# Designing a Binder for an Alpha/Beta Hydrolase: Reading an Interface Change by Change

## How the starting design sits

The target is an alpha/beta hydrolase from Actinomyces, a member of a large and widespread enzyme fold family. The binder is a 64-residue miniprotein.

Target sequence: MALELWYPAFSLTDTIHALFDSPQEAPETYTFGKVSLGRVYAEDIWDHDPYADMPHYPSPVLIVHGAKDGSVPLSYSQRAAQSFPDAELIVLPEAGHGFSGADWDLAAGSTIAHLQRLGLIAA

Starting binder sequence: SYFDKYFKIKPAKKAEKYGYKNALAFPLFEDGYIVAAVVYEDENGNPRADKVDDLDIAKEILDL

Predicted structure:
Amino acid sequence: MALELWYPAFSLTDTIHALFDSPQEAPETYTFGKVSLGRVYAEDIWDHDPYADMPHYPSPVLIVHGAKDGSVPLSYSQRAAQSFPDAELIVLPEAGHGFSGADWDLAAGSTIAHLQRLGLIAA
Amino acid sequence: SYFDKYFKIKPAKKAEKYGYKNALAFPLFEDGYIVAAVVYEDENGNPRADKVDDLDIAKEILDL
């Protein structure tokens, strides 16, 4: 299959580590931004470094990320693009976190083209 | 793998009842909430992408 990653939250583990000293110190539910997360989720990802898994990921990856993203810094996707064996990074120079208008159209078009090149949807 | 579990684009059969023919879906992590990005065939057979930001519908489409 393929990975289609828009502003992927690879910063989340760093954020959780900044908030708690251990996964057991997370409340049964806690809010990160507008999302309520459970302690079970913190325990599931606490020791997981997604970048350690990237060099071994066998499938093609497209990453689309806004250069002005204040929620997930672009550097996380730049690092991911250097870590995945088969990754393409598209940087939207004026986009923040979340896409609309012309930025949405570009992200969507790039994603569709990527899937078409891979034979996952019809050309 | 971690990416296959949490990020992979996958067939979204449940999206058909919302009008999305032959759909694939993947999650978008907005500021503290999840929406679904849906790649589907429009009525002319052309590929399109749409955002589903109703949380209950997005979770159903993503099989969450």

Structures and outcomes alike are computed: the effect of each sequence change is inferred from a modelled interface, and nothing here is measured.

The binder meets the target with its first helix and with one face of its strands. On the helix, binder F3 sits among target residues L3, F10, P50, D53, M54, Y57 and F84, while Y2 covers H48 and P50, D4 hydrogen-bonds to Y57, and F7 rests on L5 and F10. From strand 1, F26 reaches E4, W6 and T111, and L28 lies against W6 and Y7. At the edges, E30 and D31 hydrogen-bond to target Y7 and S71, and K51 on strand 3 lies along W104. Most of this surface is greasy and aromatic, with polar contacts around it.

Each candidate below changes the current lead, which at first is the starting design.

## The rim and the first helix

The first candidate carries K10Q and Y33H. Binder K10, in the loop after helix 1, only grazes target M1; Y33, on strand 2, lies against target K34. K10Q plus Y33H vs. the current lead, predicted binding: a tie. The lead stays as it is. Neither new side chain keeps a steady target contact, which suggests that these two rim contacts contribute little.

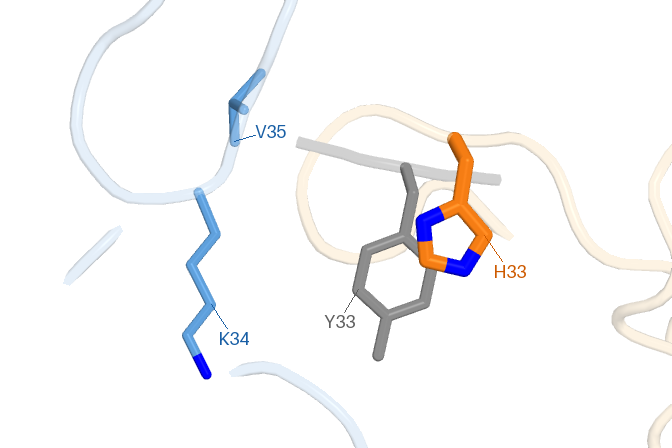
Close-up of Y33H near target residues K34 and V35, with the old side chain in gray, the new one in orange and the target in blue. Here and below, any dashes link polar atoms that lie close in one sampled model; a bond that most other predictions lack is treated as absent in the text.

The next candidate pairs F7N with F26K. Binder F7 covers target L5 and F10, and F26 covers E4, W6 and T111. Swapped into the current lead, the pair is predicted to impair binding severely, so it is dropped. N7 keeps only L5. K26 hydrogen-bonds to the backbone of E4 but leaves W6 and T111. The likely reason is that polar and charged groups replace two aromatic rings on a hydrophobic surface, though the pair cannot show which loss matters more.

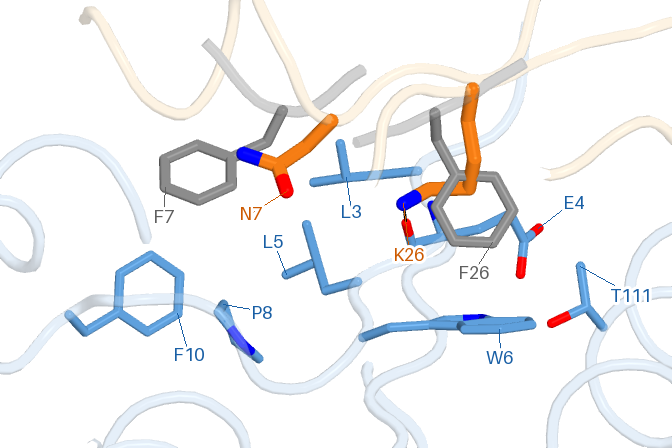
Close-up of F7N and F26K, with target residues L3, E4, L5, W6, P8, F10 and T111.

## Strands 2 and 3

Here the mutations are Y33L and A49I. Y33 touches target K34, as before; A49, on strand 3, only brushes W104, A108 and I112. The Y33L and A49I variant looks like a better binder than the current lead, by prediction, and both mutations are carried forward. L33 still touches K34. I49 now reaches W6, A108, T111 and I112, and its backbone hydrogen-bonds to W104. A larger aliphatic side chain probably fills space that alanine leaves open, though Y33L came along with it.

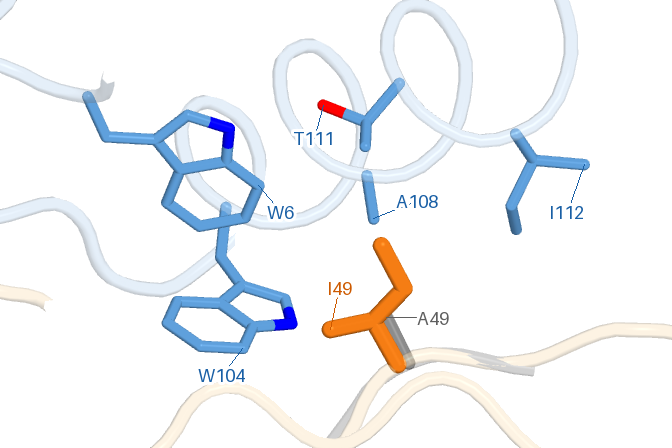
Close-up of A49I, with target residues W6, W104, A108, T111 and I112.

Next come I34L and V35F, neighbors on strand 2. Binder I34 has only a glancing contact with target V35, and binder V35 has no steady target contact. One would expect this variant, compared with the current lead, to bind the target more tightly, and both mutations are kept. Yet neither new side chain holds a steady contact. The changes appear elsewhere: binder L24 settles on target I121, and the backbone of D31 hydrogen-bonds to H97. Any benefit is therefore probably indirect, and the contacts don't fully explain it.

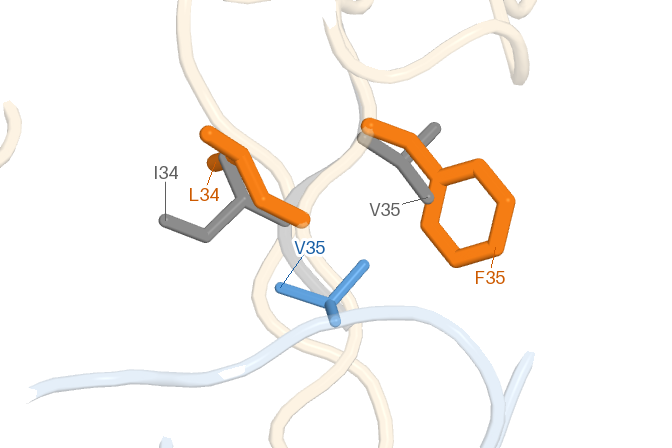
Close-up of I34L and V35F, with target residue V35.

## Strand 1, the first helix and position 51

This candidate combines F26Y and K51L. F26 covers target E4, W6 and T111; K51 lies on W104. Per the predictions, F26Y with K51L appears to compromise binding badly, and the lead is unchanged. Y26 gains a hydrogen bond to W6 but no longer packs against W6 or T111, while L51 stays on W104. Tyrosine's added hydroxyl may sit poorly in a greasy spot, but K51L could share the blame.

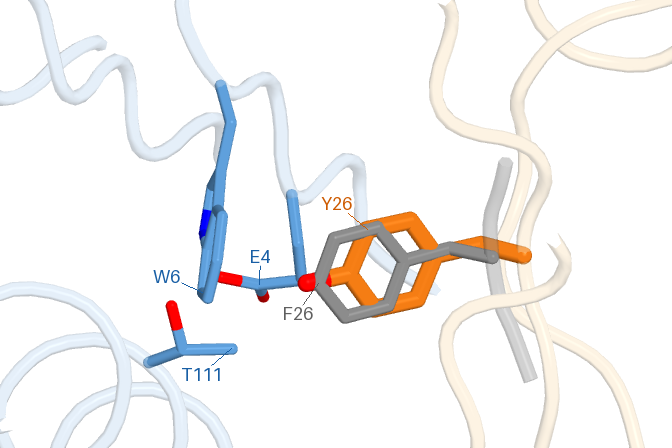
Close-up of F26Y, with target residues E4, W6 and T111.

F7H and L34F follow. In the current lead, F7 packs against target L5, and L34 has no steady contact. If F7H and L34F are introduced, the predicted verdict for binding is impairment, and neither is adopted. H7 still rests on L5, and F34 touches nothing steadily, but D31 loses its packing on target H97. Histidine is more polar than phenylalanine, which may suit L5 less well; the pairing leaves this open.

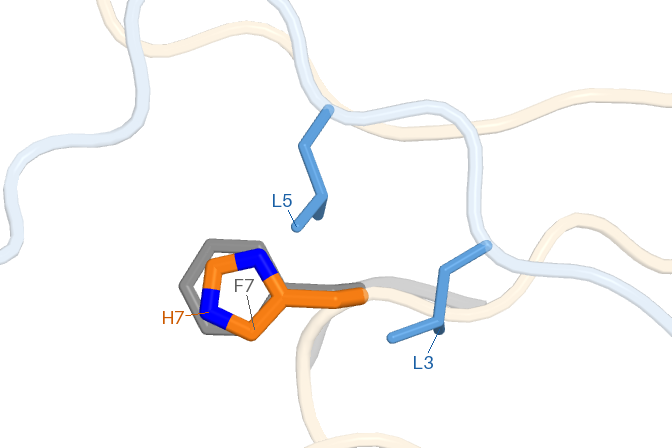
Close-up of F7H, with target residues L3 and L5.

Now D4A and K51R. D4 hydrogen-bonds to target Y57 and packs against it; K51 lies on W104. D4A plus K51R vs. the current lead, predicted binding: a tie, so the lead stands. A4 gives up Y57 entirely, while R51 keeps both the positive charge and the contact with W104. The simplest reading is that the D4 hydrogen bond is dispensable and arginine can stand in for lysine, although two opposite effects could also cancel.

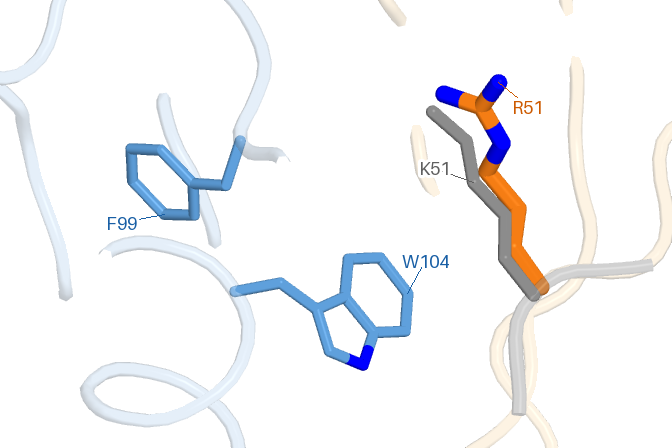
Close-up of K51R, with target residues F99 and W104.

The next pair is I49L and K51W. I49 packs against target W6, W104, A108, T111 and I112, and its backbone hydrogen-bonds to W104; K51 lies on W104. Swapped into the current lead, I49L and K51W are predicted to impair binding strongly, and the lead is kept. L49 loses I112 and the backbone hydrogen bond. W51 still meets W104, but binder L28 no longer does, and D31 loses its hydrogen bonds to S71 and H97. A bulky ring at 51 may disturb its neighbors, though I49L may contribute too.

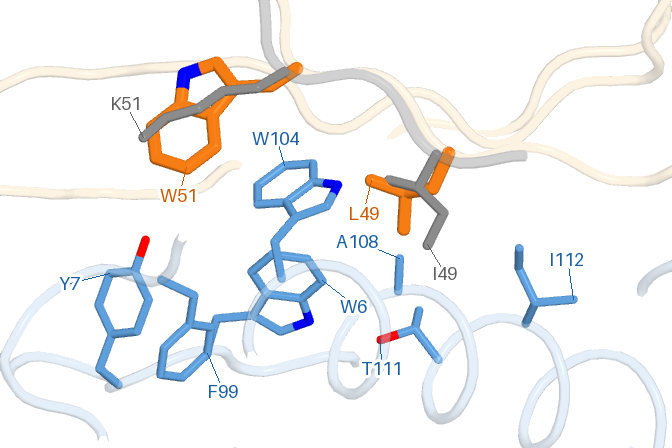
Close-up of I49L and K51W, with target residues W6, Y7, F99, W104, A108, T111 and I112.

## The N-terminus and the turn near H97

S1F and L55F come next. S1 just grazes target Y57, and L55, on helix 3, has no steady target contact. The S1F and L55F variant looks like a worse binder than the current lead, by prediction, and is set aside. F1 gains packing on target H56, Y57 and P58, F55 gains nothing, and V39 lets go of I121. More contact at the terminus evidently does not guarantee a better predicted interface.

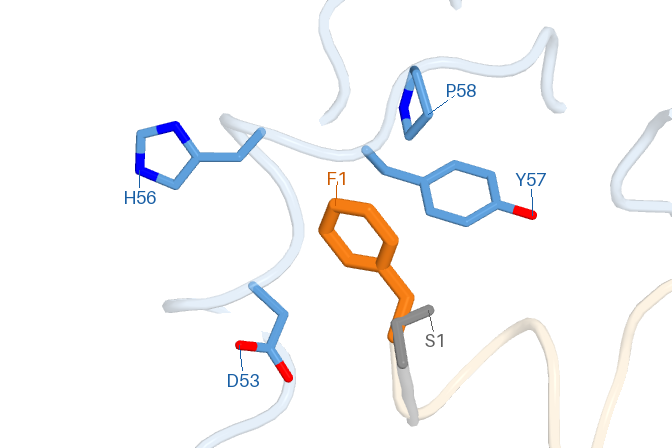
Close-up of S1F, with target residues D53, H56, Y57 and P58.

Then K8Y and D31K. K8 has only light contact with target A2, L3 and Y57, whereas D31 hydrogen-bonds to S71 and H97 and packs against H97. One would expect this variant, compared with the current lead, to bind the target more weakly, so neither mutation is kept. Y8 packs on target M1. K31 lands among target L12, F32, V35 and L37, and contacts shift elsewhere, with L28 losing W104. Placing lysine's charge beside mostly hydrophobic residues is a plausible cost.

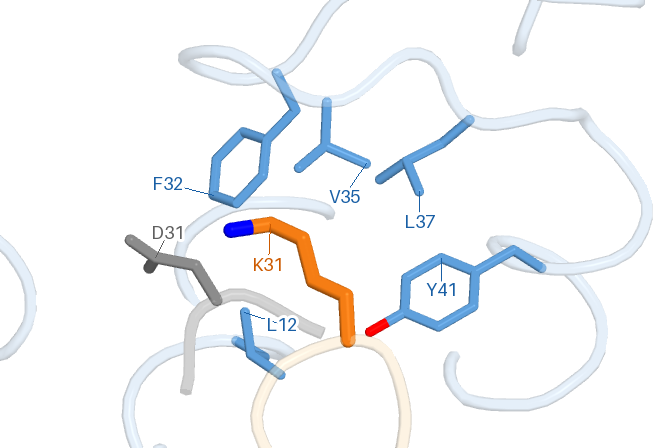
Close-up of D31K, with the old binder laid onto the new pose and target residues L12, F32, V35, L37 and Y41.

S1Y and K51F form the following candidate. S1 grazes target Y57, and K51 lies on W104. Per the predictions, S1Y with K51F appears to compromise binding heavily, and the lead holds. Y1 packs on target H56, Y57 and P58, and F51 covers W6 and W104, yet L28 loses W104 and D31 loses S71. As with the tryptophan at 51, an uncharged ring there may crowd the neighboring contacts, but S1Y is not ruled out as a cause.

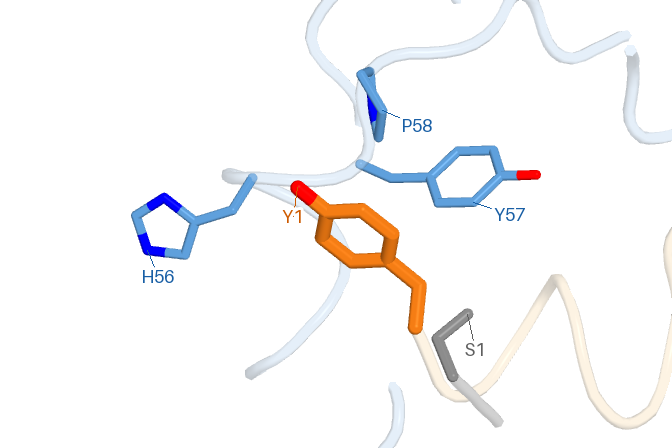
Close-up of S1Y, with target residues H56, Y57 and P58.

## The helix anchor and the loop beside it

F3Y and I49Y test two buried-looking positions. F3 sits among target L3, F10, P50, D53, M54, Y57 and F84; I49 covers W6, W104, A108, T111 and I112. If F3Y and I49Y are introduced, the predicted verdict for binding is a large impairment, and the lead is retained. The model no longer places either residue reliably, so there are no new contacts to interpret. Adding a polar hydroxyl at two hydrophobic sites is a reasonable suspect, with no way to divide the effect.

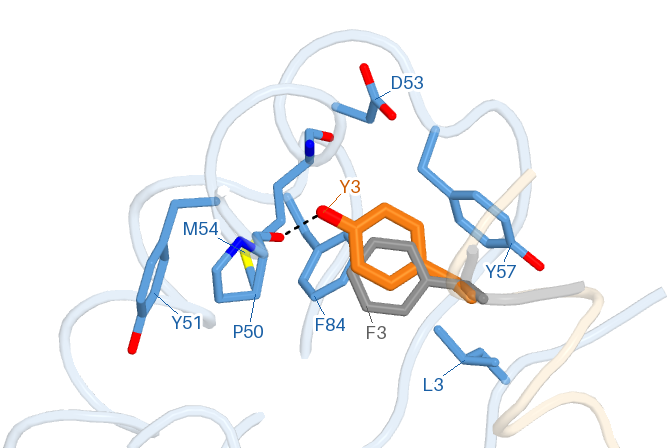
Close-up of F3Y, with target residues L3, P50, Y51, D53, M54, Y57 and F84.

K8Y returns, this time with L33E. K8 again has only light contact with target A2, L3 and Y57, and L33 has no steady contact. K8Y plus L33E vs. the current lead, predicted binding: advantage to the current lead, which stays. Y8 packs on target M1, E33 merely grazes K34 and V35, and packing is lost between D31 and H97 and between V39 and I121. E33's charge is opposite to that of K34, but no firm contact forms to exploit it.

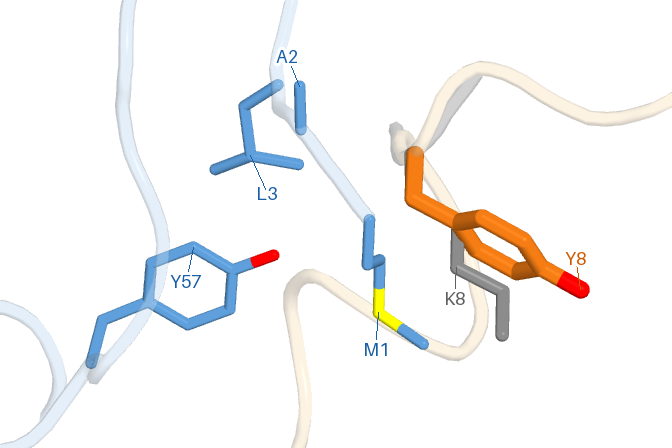
Close-up of K8Y, with target residues M1, A2, L3 and Y57.

## The central strand and the loop at position 9

F26V joins D50K. F26 covers target E4, W6 and T111, while D50 only brushes W104. Swapped into the current lead, F26V and D50K are predicted to impair binding severely, and they are not adopted. V26 reaches only E4, K50 still just brushes W104, and I9 loses its backbone hydrogen bond with A2. Valine is probably too small to span what phenylalanine covers, though D50K also reverses a charge.

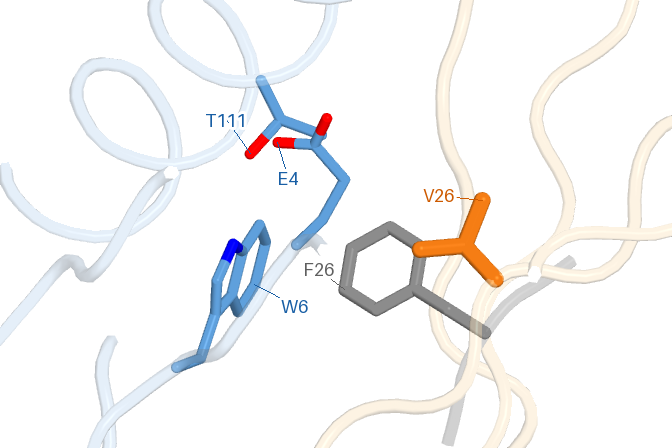
Close-up of F26V, with target residues E4, W6 and T111.

The next mutations, L28Q and F29V, are also on strand 1. L28 packs against target W6, Y7 and W104; F29 lightly touches Y7 and H97. The L28Q and F29V variant looks like a far worse binder than the current lead, by prediction, and the lead stays. Q28 hydrogen-bonds to the backbones of E4 and W6 but loses Y7 and W104, while D31 loses its contacts with S71 and H97. Polar glutamine likely repays too little for the lost hydrophobic cover, with F29V as a possible contributor.

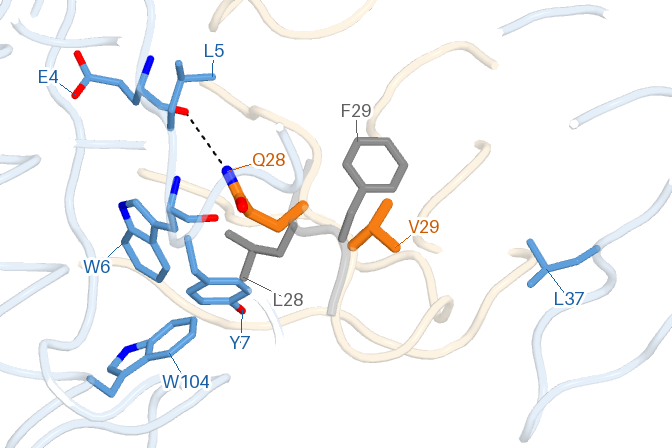
Close-up of L28Q and F29V, with target residues E4, L5, W6, Y7, L37 and W104.

I9R and E30Y come together. I9 packs against target A2, E4 and L115 and shares a backbone hydrogen bond with A2; E30 hydrogen-bonds to Y7 and packs against Y7 and G98. One would expect this variant, compared with the current lead, to bind the target far more weakly, so it goes no further. R9 has only slight contacts, and D31 again loses S71 and H97. Y30 does pack on Y7, H97 and G98. Arginine's charge probably fits poorly where isoleucine lay against A2 and L115, but the effect remains shared.

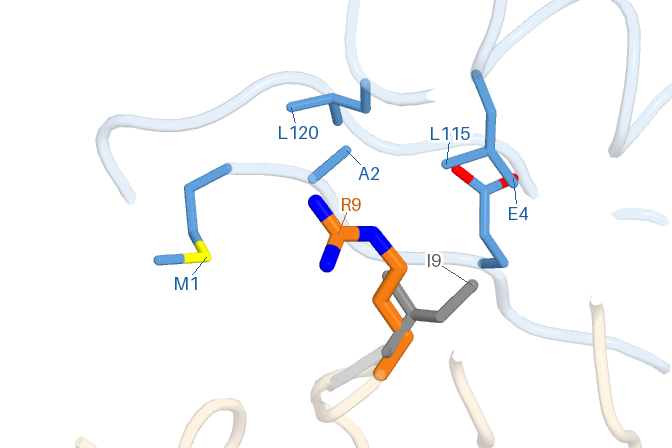
Close-up of I9R, with target residues M1, A2, E4, L115 and L120.

## Strand 2 and the helix 1 flank

L33F is paired with L64V. Neither L33 nor L64, at the chain's end, has a steady target contact. Per the predictions, L33F with L64V appears to be neutral, and the lead does not change. F33 packs on target K34 and V64 touches nothing steadily. A ring resting on K34 seems to add little by itself.

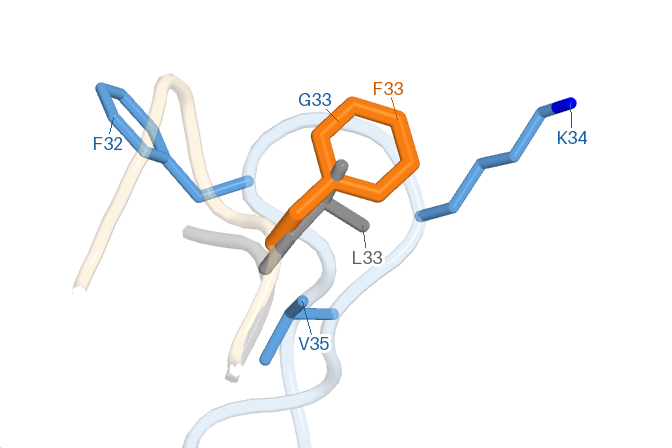
Close-up of L33F, with target residues F32, G33, K34 and V35.

Y6Q and L33I follow. Y6, on helix 1, hydrogen-bonds to target D44, and L33 has no steady contact. If Y6Q and L33I are introduced, the predicted verdict for binding is improvement, and both mutations join the lead. I33 packs on target K34. Q6 has no steady contact, so the bond to D44 is gone, and F3 and V39 also lose their packing on P50 and I121. One new contact against several losses does not explain the gain.

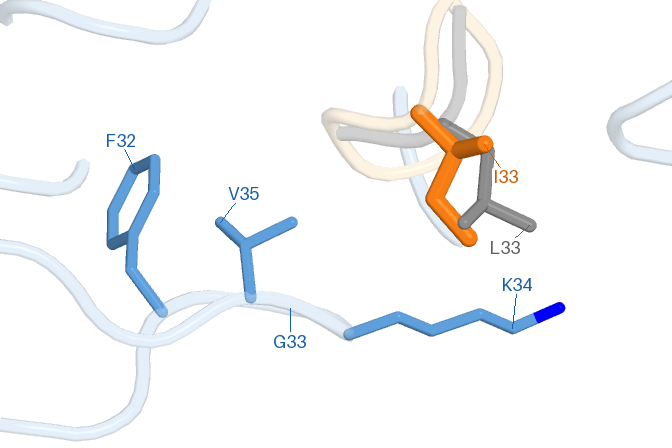
Close-up of L33I, with target residues F32, G33, K34 and V35.

F7Y and K8I alter neighboring positions. F7 packs on target L5, and K8 lightly touches A2 and L3. F7Y plus K8I vs. the current lead, predicted binding: a tie, and the lead is left alone. Y7 packs on L5 and F10, and I8 on M1 and L3. The aromatic ring is preserved at 7, which may be why the hydroxyl is tolerated there.

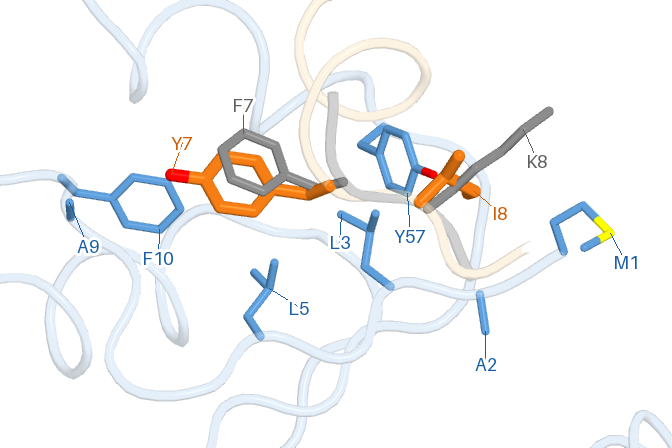
Close-up of F7Y and K8I, with target residues M1, A2, L3, L5, A9, F10 and Y57.

## What this target wants from a binder

The overall best design is therefore the lead carrying Y6Q, Y33I, I34L, V35F and A49I. It is predicted to bind far better than the starting design, with a confidently modelled interface.

Final binder sequence: SYFDKQFKIKPAKKAEKYGYKNALAFPLFEDGILFAAVVYEDENGNPRIDKVDDLDIAKEILDL

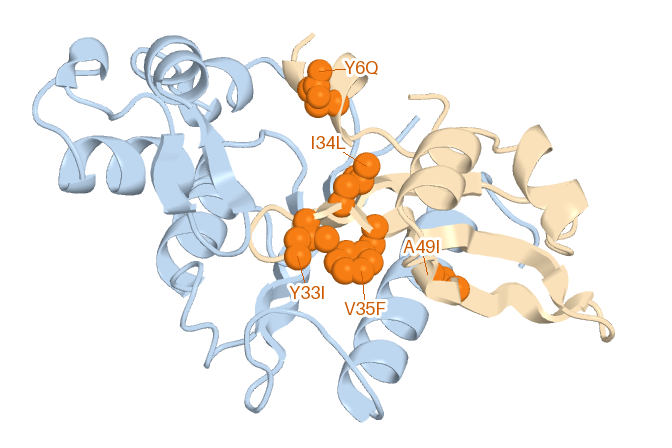
The whole final complex, with the target in pale blue, the binder in pale orange, and the side chains that differ from the start as orange spheres.

The predictions favor a hydrophobic center. Position 26 is the clearest case: lysine, tyrosine and valine all appear in badly weakened candidates, so phenylalanine over target E4, W6 and T111 is the choice to keep. Leucine at 28, isoleucine at 9 and phenylalanine at 3 also look worth preserving, though each was changed only once, and with a partner. At 49, isoleucine is favored over the original alanine, while leucine and tyrosine appear only in much weaker pairs.

At 7, the predictions favor an aromatic ring: tyrosine is tolerated, while asparagine and histidine occur in losing pairs. At 51, beside target W104, a positive charge is the safer choice. Arginine holds level, whereas leucine, tryptophan and phenylalanine all come with large predicted losses, always alongside another mutation.

Around the edge, aspartate at 31 makes polar contacts with target S71 and H97, and in the final model a salt bridge with K34; lysine there came with a loss. By contrast, the hydrogen bonds from D4 and Y6 seem expendable. Position 33 is permissive, with isoleucine in the best design and glutamate in a losing pair. Aromatic residues at position 1 gain contacts, yet only in weaker candidates.

What the predictions advise against is putting polar or charged groups into the greasy center, or judging a mutation by its added contacts alone. The strand 2 changes make the same point from the other side: I34L and V35F accompany a predicted gain without steadily touching the target.